# Mutating a minibinder against a general stress protein 17M-like domain

The target is the general stress protein 17M-like domain-containing protein from Chloroflexota.

Target sequence: MAKTVVRLFKDSQQAEKAVADLKAAGYTAEDIGILTASISAAKRLAGDTTIAKDLSLPEAGPVCAIGPVAAVLNEVLTSKGDGEAALAATLNIPEETVKYYEFGVAMGGVLISVHTDEGRSSKAQEILRFAGAETIEKGARWSKSPGFASASRMTQTNPIDAPMSGDFRRY

Starting binder sequence: SVEREFEEIIRRLRENGYNVRVIRAFFLGMLSARERRRLLRRARGLSPEEAWEVFREAFFSHN

Every structure and every binding effect here is computed, not measured, and any of them may be wrong.

## R24->Q, E57->H and F59->L

What happens when the binder's helix 2 trades R24 for glutamine while helix 4 takes E57->H and F59->L? The mutant is predicted to bind much more weakly, so the starting design remains the reference. There, R24 pairs with the target's D161, E57 pairs with K10, and F59 lies against F103, G104, M107 and W142. The model finds no reliable placement for the mutant, so its new contacts can't be read. Losing two charged partners and an aromatic ring may all contribute, but the three effects can't be separated.

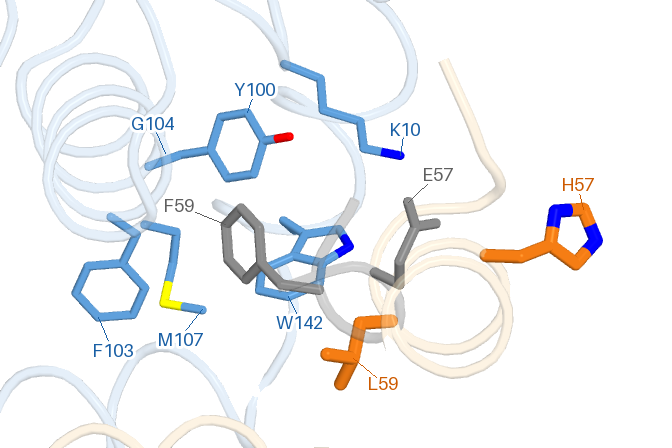
Close-up of F59->L and E57->H on the reference pose, with old side chains gray, new ones orange, and target residues K10, Y100, F103, G104, M107 and W142 blue. Dashes in these pictures mark polar contacts in a single prediction; the text goes by what most predictions agree on, which may be fewer bonds.

## F26->R

Now a single mutation: can arginine stand in for F26 in the binder's helix 2? It is expected to hurt badly, and the reference is unchanged. F26 rests on the target's W142; R26 leaves it for F103, and the whole binder shifts. Contacts from N19 to P163, A25 to A151 and L28 to M154 disappear, while R56 ends up near the like-charged K10. A likely reason is that a charged side chain is a poor substitute for a nonpolar ring beside tryptophan.

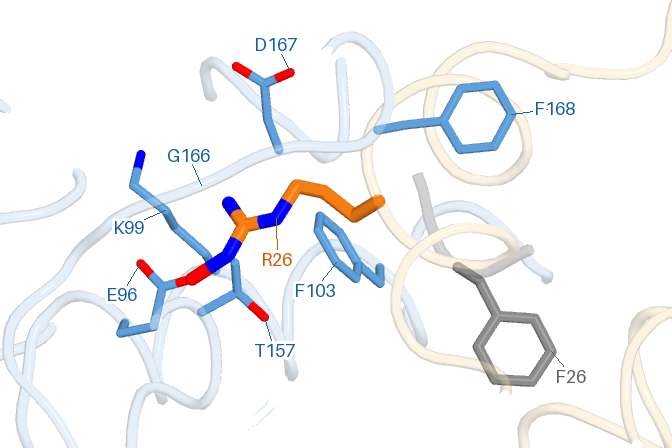
Close-up of F26->R, with the old binder laid onto the new pose and target residues E96, K99, F103, T157, G166, D167 and F168 drawn.

## W52->D, R56->W and H62->M

What if helix 4 of the binder takes W52->D and R56->W, and the loop after it takes H62->M? The modelled interaction gets far weaker, and the reference stays put. Before the change, W52 covers the target's M107, R56 forms a salt bridge with D11 and hydrogen bonds to the backbone of K10 and M107, and H62 touches W142. No trustworthy pose emerges afterward. Aspartate is a poor match for nonpolar M107, which may be part of the problem, though three mutations share the blame.

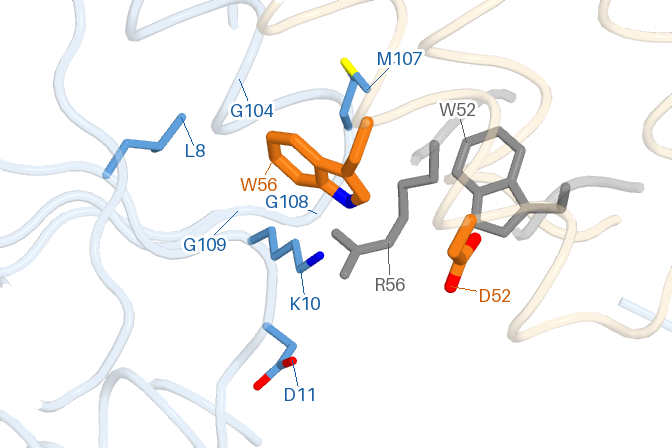
Close-up of R56->W and W52->D, with target residues L8, K10, D11, G104, M107, G108 and G109 drawn.

## N16->D, N19->F and I23->A

How does the binder fare with N16->D in helix 1, N19->F in the following loop and I23->A in helix 2? Much worse, according to the prediction, and none of the three is kept. The N19 side chain hydrogen-bonds to the backbone of the target's A60 and sits on P163 and F168; F19 only grazes A106. A23 no longer reaches M107, and residue 16 makes only marginal contact either way. The pose moves too. Phenylalanine can't replace asparagine's side-chain hydrogen bond, a plausible but unisolated cause.

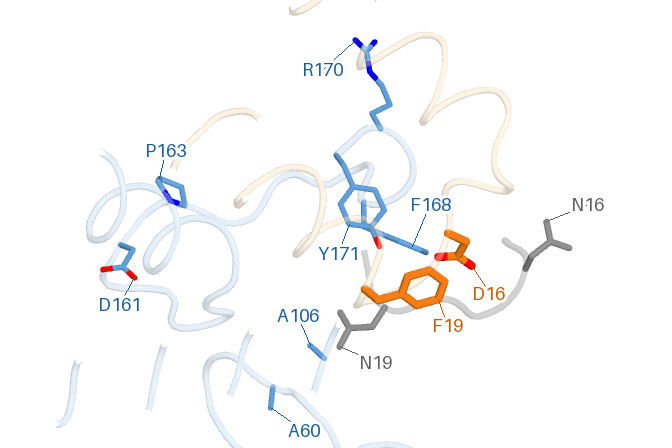
Close-up of N19->F and N16->D, with target residues A60, A106, D161, P163, F168, R170 and Y171 drawn.

## R21->F, R24->N and F60->G

Can the binder accept R21->F and R24->N in helix 2 along with F60->G in helix 4? The trio is predicted to be very harmful, leaving the reference as before. R21 hydrogen-bonds to the backbone of the target's P58 and lies near T155 and D161, R24 pairs with D161, and F60 touches L8, K10, G104 and M107. The mutant's pose is too uncertain to show what replaces these. Glycine has no side chain to fill the space of a phenylalanine, so F60->G may matter, but this mutant can't prove it.

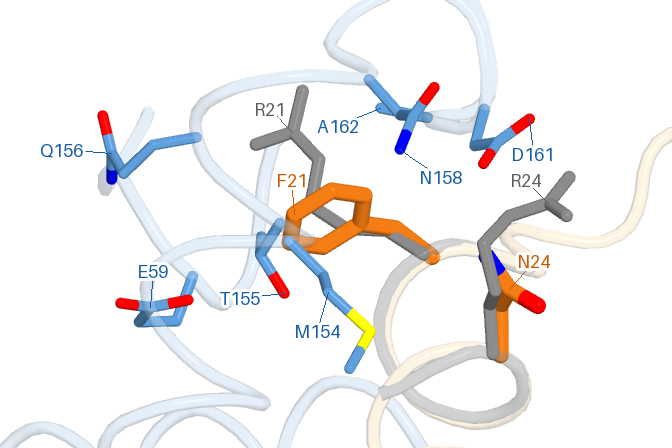
Close-up of R21->F and R24->N on the reference pose, with target residues E59, M154, T155, Q156, N158, D161 and A162 drawn.

## N63->P

What does proline do at N63, the binder's final residue? It is predicted to be helpful, and P63 is carried into a new reference. N63 is only marginally in contact with the target's R141 and W142, whereas the backbone of P63 hydrogen-bonds to W142. That added bond may account for the gain, even though R56 now lies close to K10, which has the same charge.

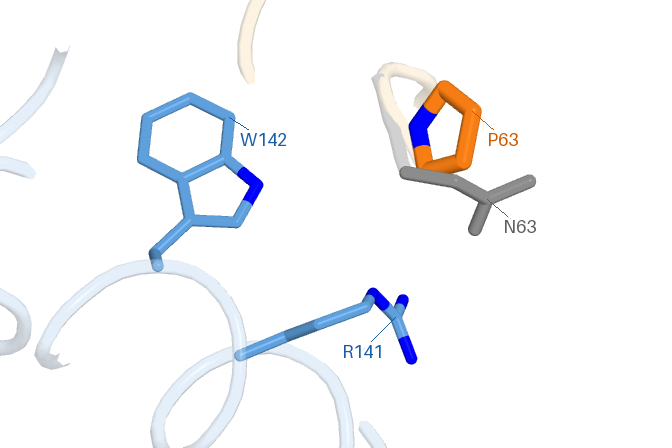
Close-up of N63->P, with target residues R141 and W142 drawn.

## E8->R, V22->P and L31->A

With P63 in place, what follows from E8->R in helix 1, V22->P in helix 2 and L31->A in the loop beyond it? This mutant is predicted to bind more weakly, so the reference holds. Residues 8 and 31 don't touch the target before or after, and P22 keeps V22's contacts with F103, A106 and M107. The differences lie elsewhere: R21 gains a salt bridge with E59, but R14 loses one with D161, A25 leaves A151 and M30 leaves W142. Those losses may outweigh the gain, but which mutation causes them is unclear.

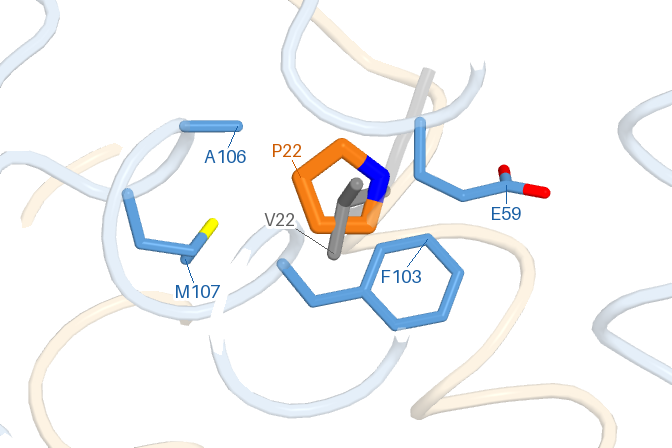
Close-up of V22->P, with target residues E59, F103, A106 and M107 drawn.

## L31->A

Suppose L31->A is made alone: does a residue with no target contact matter? The modelled interaction becomes much weaker, and leucine stays in the reference. A31 doesn't touch the target either, but the neighboring M30 loses its contacts with W142, G147 and F148. Alanine is much smaller than leucine, so it may support the binder's own structure less well there. The effect would then be indirect.

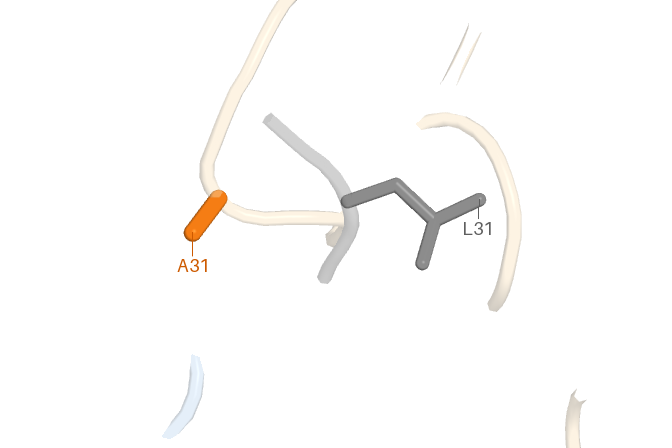
Close-up of L31->A, with the old binder laid onto the new pose and no target residue close enough to be drawn.

## L28->Y

And if L28, in helix 2 of the binder, becomes tyrosine? The prediction is essentially unchanged, and the mutation isn't adopted. Both L28 and Y28 lie against the target's M154. Each has enough nonpolar surface to do so, which may be why the swap is neutral.

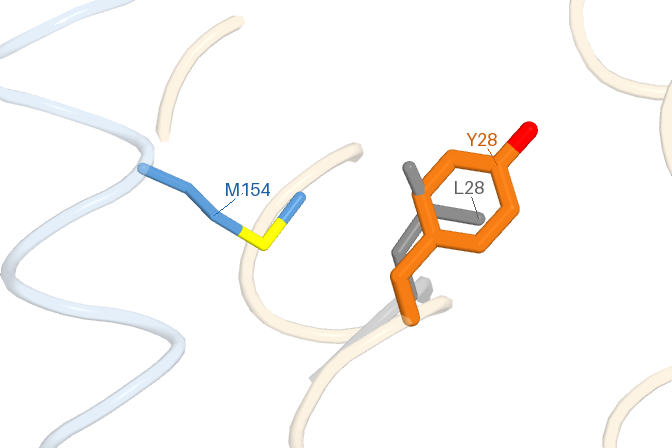
Close-up of L28->Y, with target residue M154 drawn.

## V22->P, L28->Y and M30->I

What if that tyrosine comes with V22->P and M30->I, all in helix 2? Together they are predicted to bind more tightly, and all three join P63 in the new reference. P22 keeps the contacts with F103, A106 and M107, I30 stays on W142 and F148, and Y28 now only brushes A151 and M154. N19 adds a hydrogen bond to the backbone of E59, and the backbone of G29 gains one to S145, while R24 loses its salt bridge with D161. The new hydrogen bonds may help. L28->Y alone was neutral, so the benefit probably needs P22, I30 or a combination, but nothing here tells them apart.

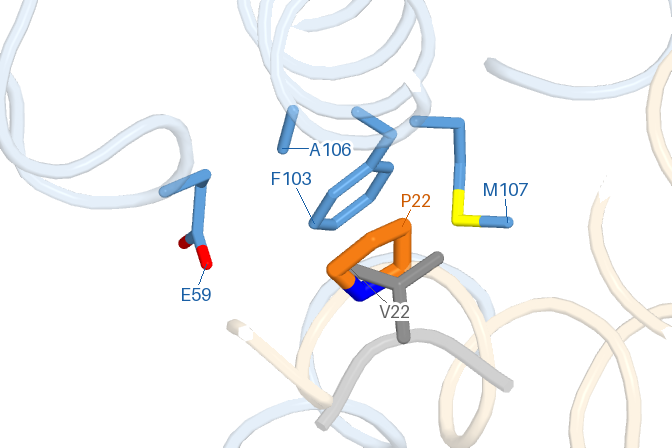
Close-up of V22->P, with target residues E59, F103, A106 and M107 drawn.

## Y28->E

Does position 28 of the binder mind a negative charge? Glutamate is predicted to be harmless, with no real change, and Y28 remains in the reference. E28 still skims A151 but no longer reaches M154. Tyrosine was barely in contact to begin with, so there is probably little to lose.

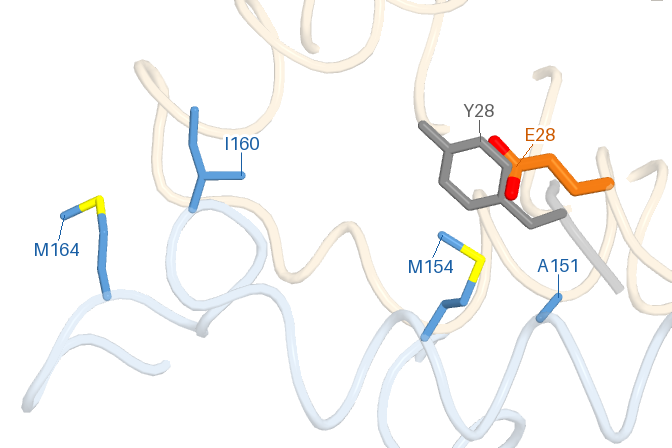
Close-up of Y28->E, with target residues A151, M154, I160 and M164 drawn.

## R21->M, Y28->R and R36->L

How about R21->M and Y28->R in helix 2, with R36->L in helix 3? The mutant is expected to be far weaker, and the reference doesn't change. R28 lies on M154, and residue 36 has no target contact in either version. R21, however, hydrogen-bonds to the backbone of P58 and touches E59; M21 turns up beside T155, D161 and A162 instead. Methionine's uncharged side chain can't replace that hydrogen bond, which may be costly, though the mutations weren't separated.

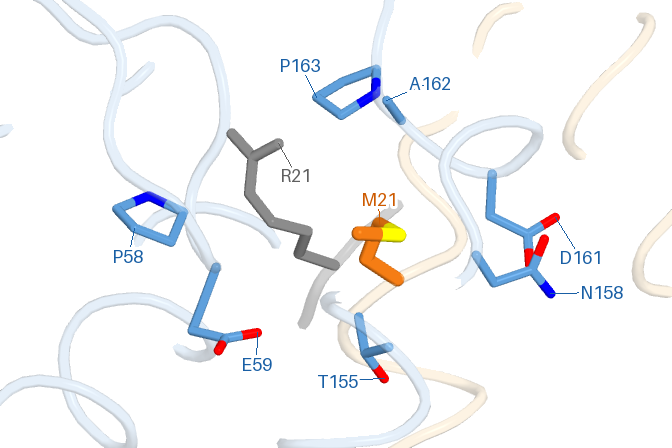
Close-up of R21->M, with target residues P58, E59, T155, N158, D161, A162 and P163 drawn.

## A25->G, R36->Q and W52->H

Can helix 2 lose a methyl group through A25->G while R36->Q enters helix 3 and W52->H enters helix 4? This one is predicted to bind more weakly, and the reference is kept. A25 nestles against F103, F148 and S152, while G25 only grazes F103 and A151. H52 has a lighter touch on M107 than W52, and residue 36 is again out of reach. Less nonpolar surface at 25 and 52 is a reasonable explanation, with the share of each unknown.

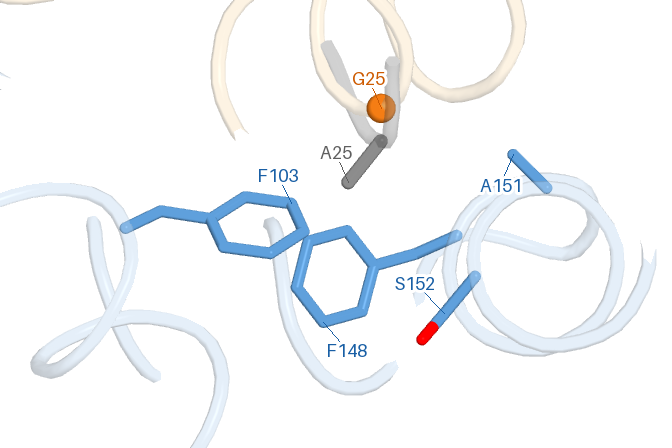
Close-up of A25->G, with target residues F103, F148, A151 and S152 drawn.

## F26->M, R36->Q and E57->Y

What of F26->M in helix 2, R36->Q in helix 3 and E57->Y in helix 4? As a set they are predicted to make almost no difference, so the reference keeps its original residues. M26 still covers W142, as F26 does; unlike arginine, methionine is nonpolar, which may be why it is tolerated. Y57 gives up the salt bridge with K10, and R56 also loses its packing there. Either those contacts matter little, or something in the set compensates.

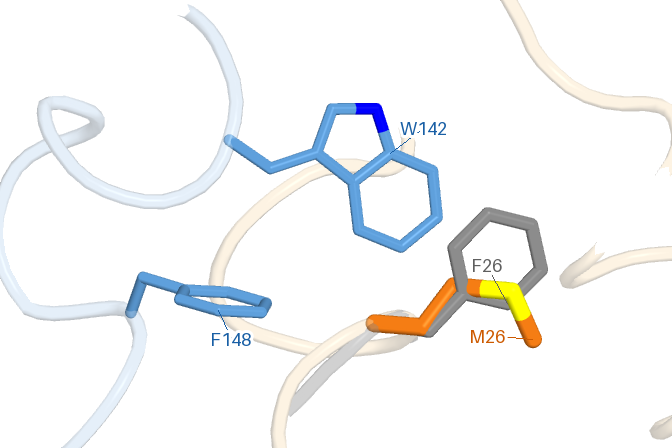
Close-up of F26->M, with target residues W142 and F148 drawn.

## R14->E, I30->R and R56->A

What becomes of the binder with R14->E in helix 1, I30->R in helix 2 and R56->A in helix 4? The modelled interaction gets much weaker, and the reference stands. E14 gains contact with P159, and R30 stays on W142 and hydrogen-bonds to S145. But A56 barely meets M107, so the salt bridge with D11 and the hydrogen bonds to the backbone of K10 and M107 are gone. The pose shifts, and F26 leaves W142. Alanine has no charge to offer D11, a likely contributor among three.

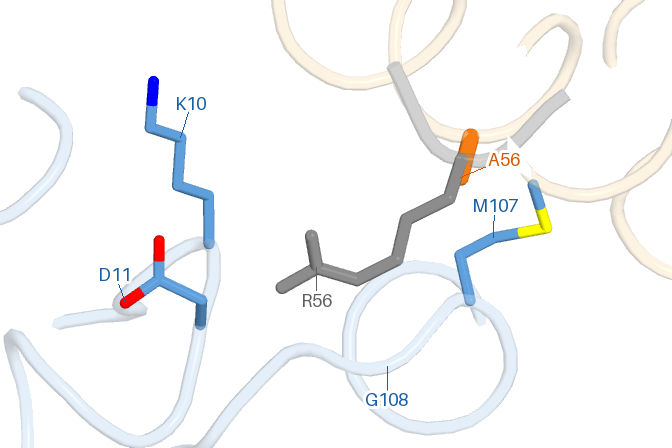
Close-up of R56->A, with target residues K10, D11, M107 and G108 drawn.

## R21->M, I23->W and F60->W

Do larger rings help, with I23->W in helix 2 and F60->W in helix 4, alongside R21->M? The combination is predicted to be strongly harmful, and the reference is unaltered. Yet W60 keeps all of F60's contacts and adds G109, E134 and a hydrogen bond to the backbone of M107, and W23 still meets M107. On the other side, M21 loses the bond to P58, N19 loses the one to E59 and R56 loses the one to K10. These contacts don't settle the matter; the extra bulk may fit poorly.

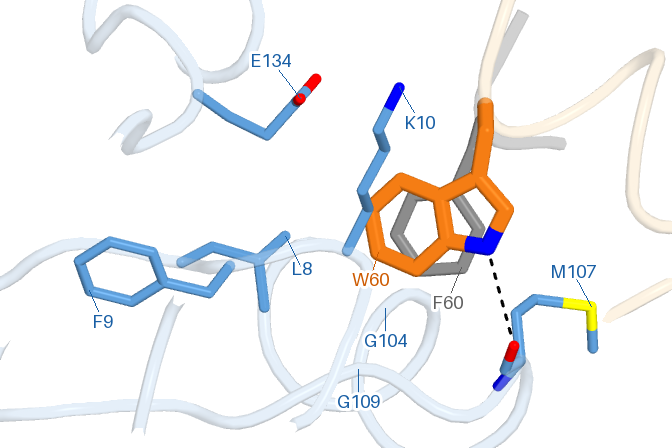
Close-up of F60->W, with target residues L8, F9, K10, G104, M107, G109 and E134 drawn.

## R21->Y, A25->T and Y28->I

Could tyrosine do R21's job, with A25->T and Y28->I in the same helix? The trio is expected to hurt a great deal, and none of it is retained. Y21 hydrogen-bonds to E59 and touches F103, T155 and Q156, but R21's bond to the backbone of P58 is missing. T25 keeps F103 and F148 but trades S152 for A151, and I28 lies on A151. N19 and G29 lose their hydrogen bonds to E59 and S145. Replacing a charged side chain with a neutral one may be part of it, but the cause isn't isolated.

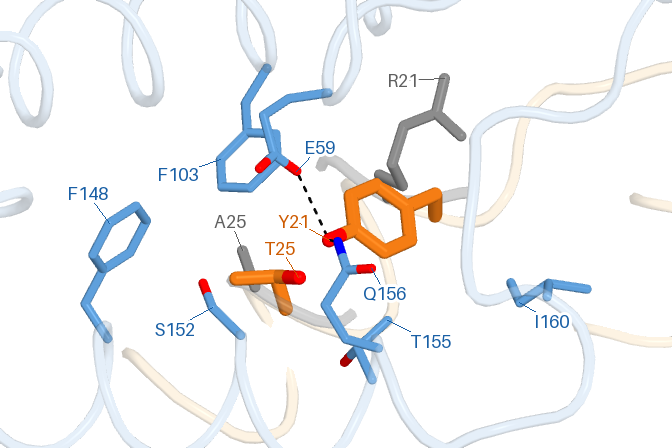
Close-up of R21->Y and A25->T, with target residues E59, F103, F148, S152, T155, Q156 and I160 drawn.

## R56->W

Finally, what does R56->W do in helix 4 by itself? It is predicted to bind far more weakly, and arginine stays. W56 touches more of the surface, reaching K10, G104, M107 and G109, and still hydrogen-bonds to the backbone of K10. It loses the bond to M107's backbone and the salt bridge with D11, while N19 loses its bonds to E59 and A60. Tryptophan carries no positive charge to pair with D11, which probably matters more than the added contact.

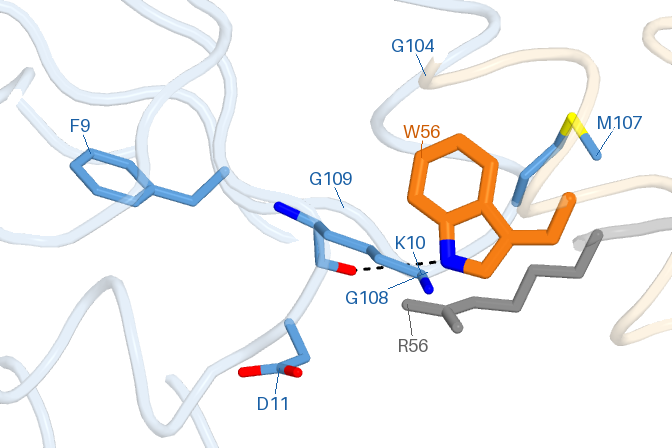
Close-up of R56->W, with target residues F9, K10, D11, G104, M107, G108 and G109 drawn.

## The resulting design

The overall best is the reference carrying V22->P, L28->Y, M30->I and N63->P. It is predicted to bind much more tightly than the starting design.

Final binder sequence: SVEREFEEIIRRLRENGYNVRPIRAFFYGILSARERRRLLRRARGLSPEEAWEVFREAFFSHP

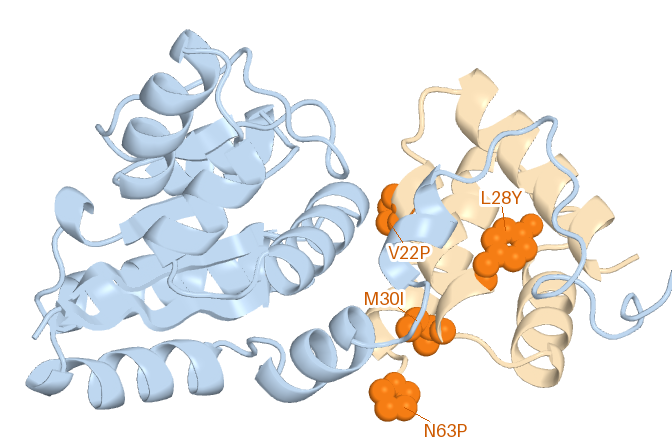
The whole final complex, with the target pale blue, the binder pale orange and the side chains that differ from the start shown as orange spheres.

## What this target wants from a binder

The predictions favor an arginine at 56, facing D11 and the backbone of K10 and M107; tryptophan there is harmful even alone. Beside it, they favor phenylalanine at 59 and 60 over F103, G104, M107 and L8, though every test of those two came in a group.

Near W142, position 26 wants a nonpolar side chain: arginine hurts alone, while methionine is tolerated in a set. Isoleucine suits position 30 in the best design, and P63 adds a backbone hydrogen bond.

R21 and N19 appear valuable for their hydrogen bonds around P58 to A60. Every replacement at either position sits in a poorly predicted group, so the evidence is suggestive only. The same caution applies to keeping alanine at 25 and tryptophan at 52.

Position 28 is permissive: leucine, tyrosine and glutamate look equivalent. The E57 pairing with K10 may be dispensable. L31 should stay, despite never touching the target.

What to avoid, then, is charge against W142, loss of the positive charge facing D11, and the assumption that more contact means tighter binding.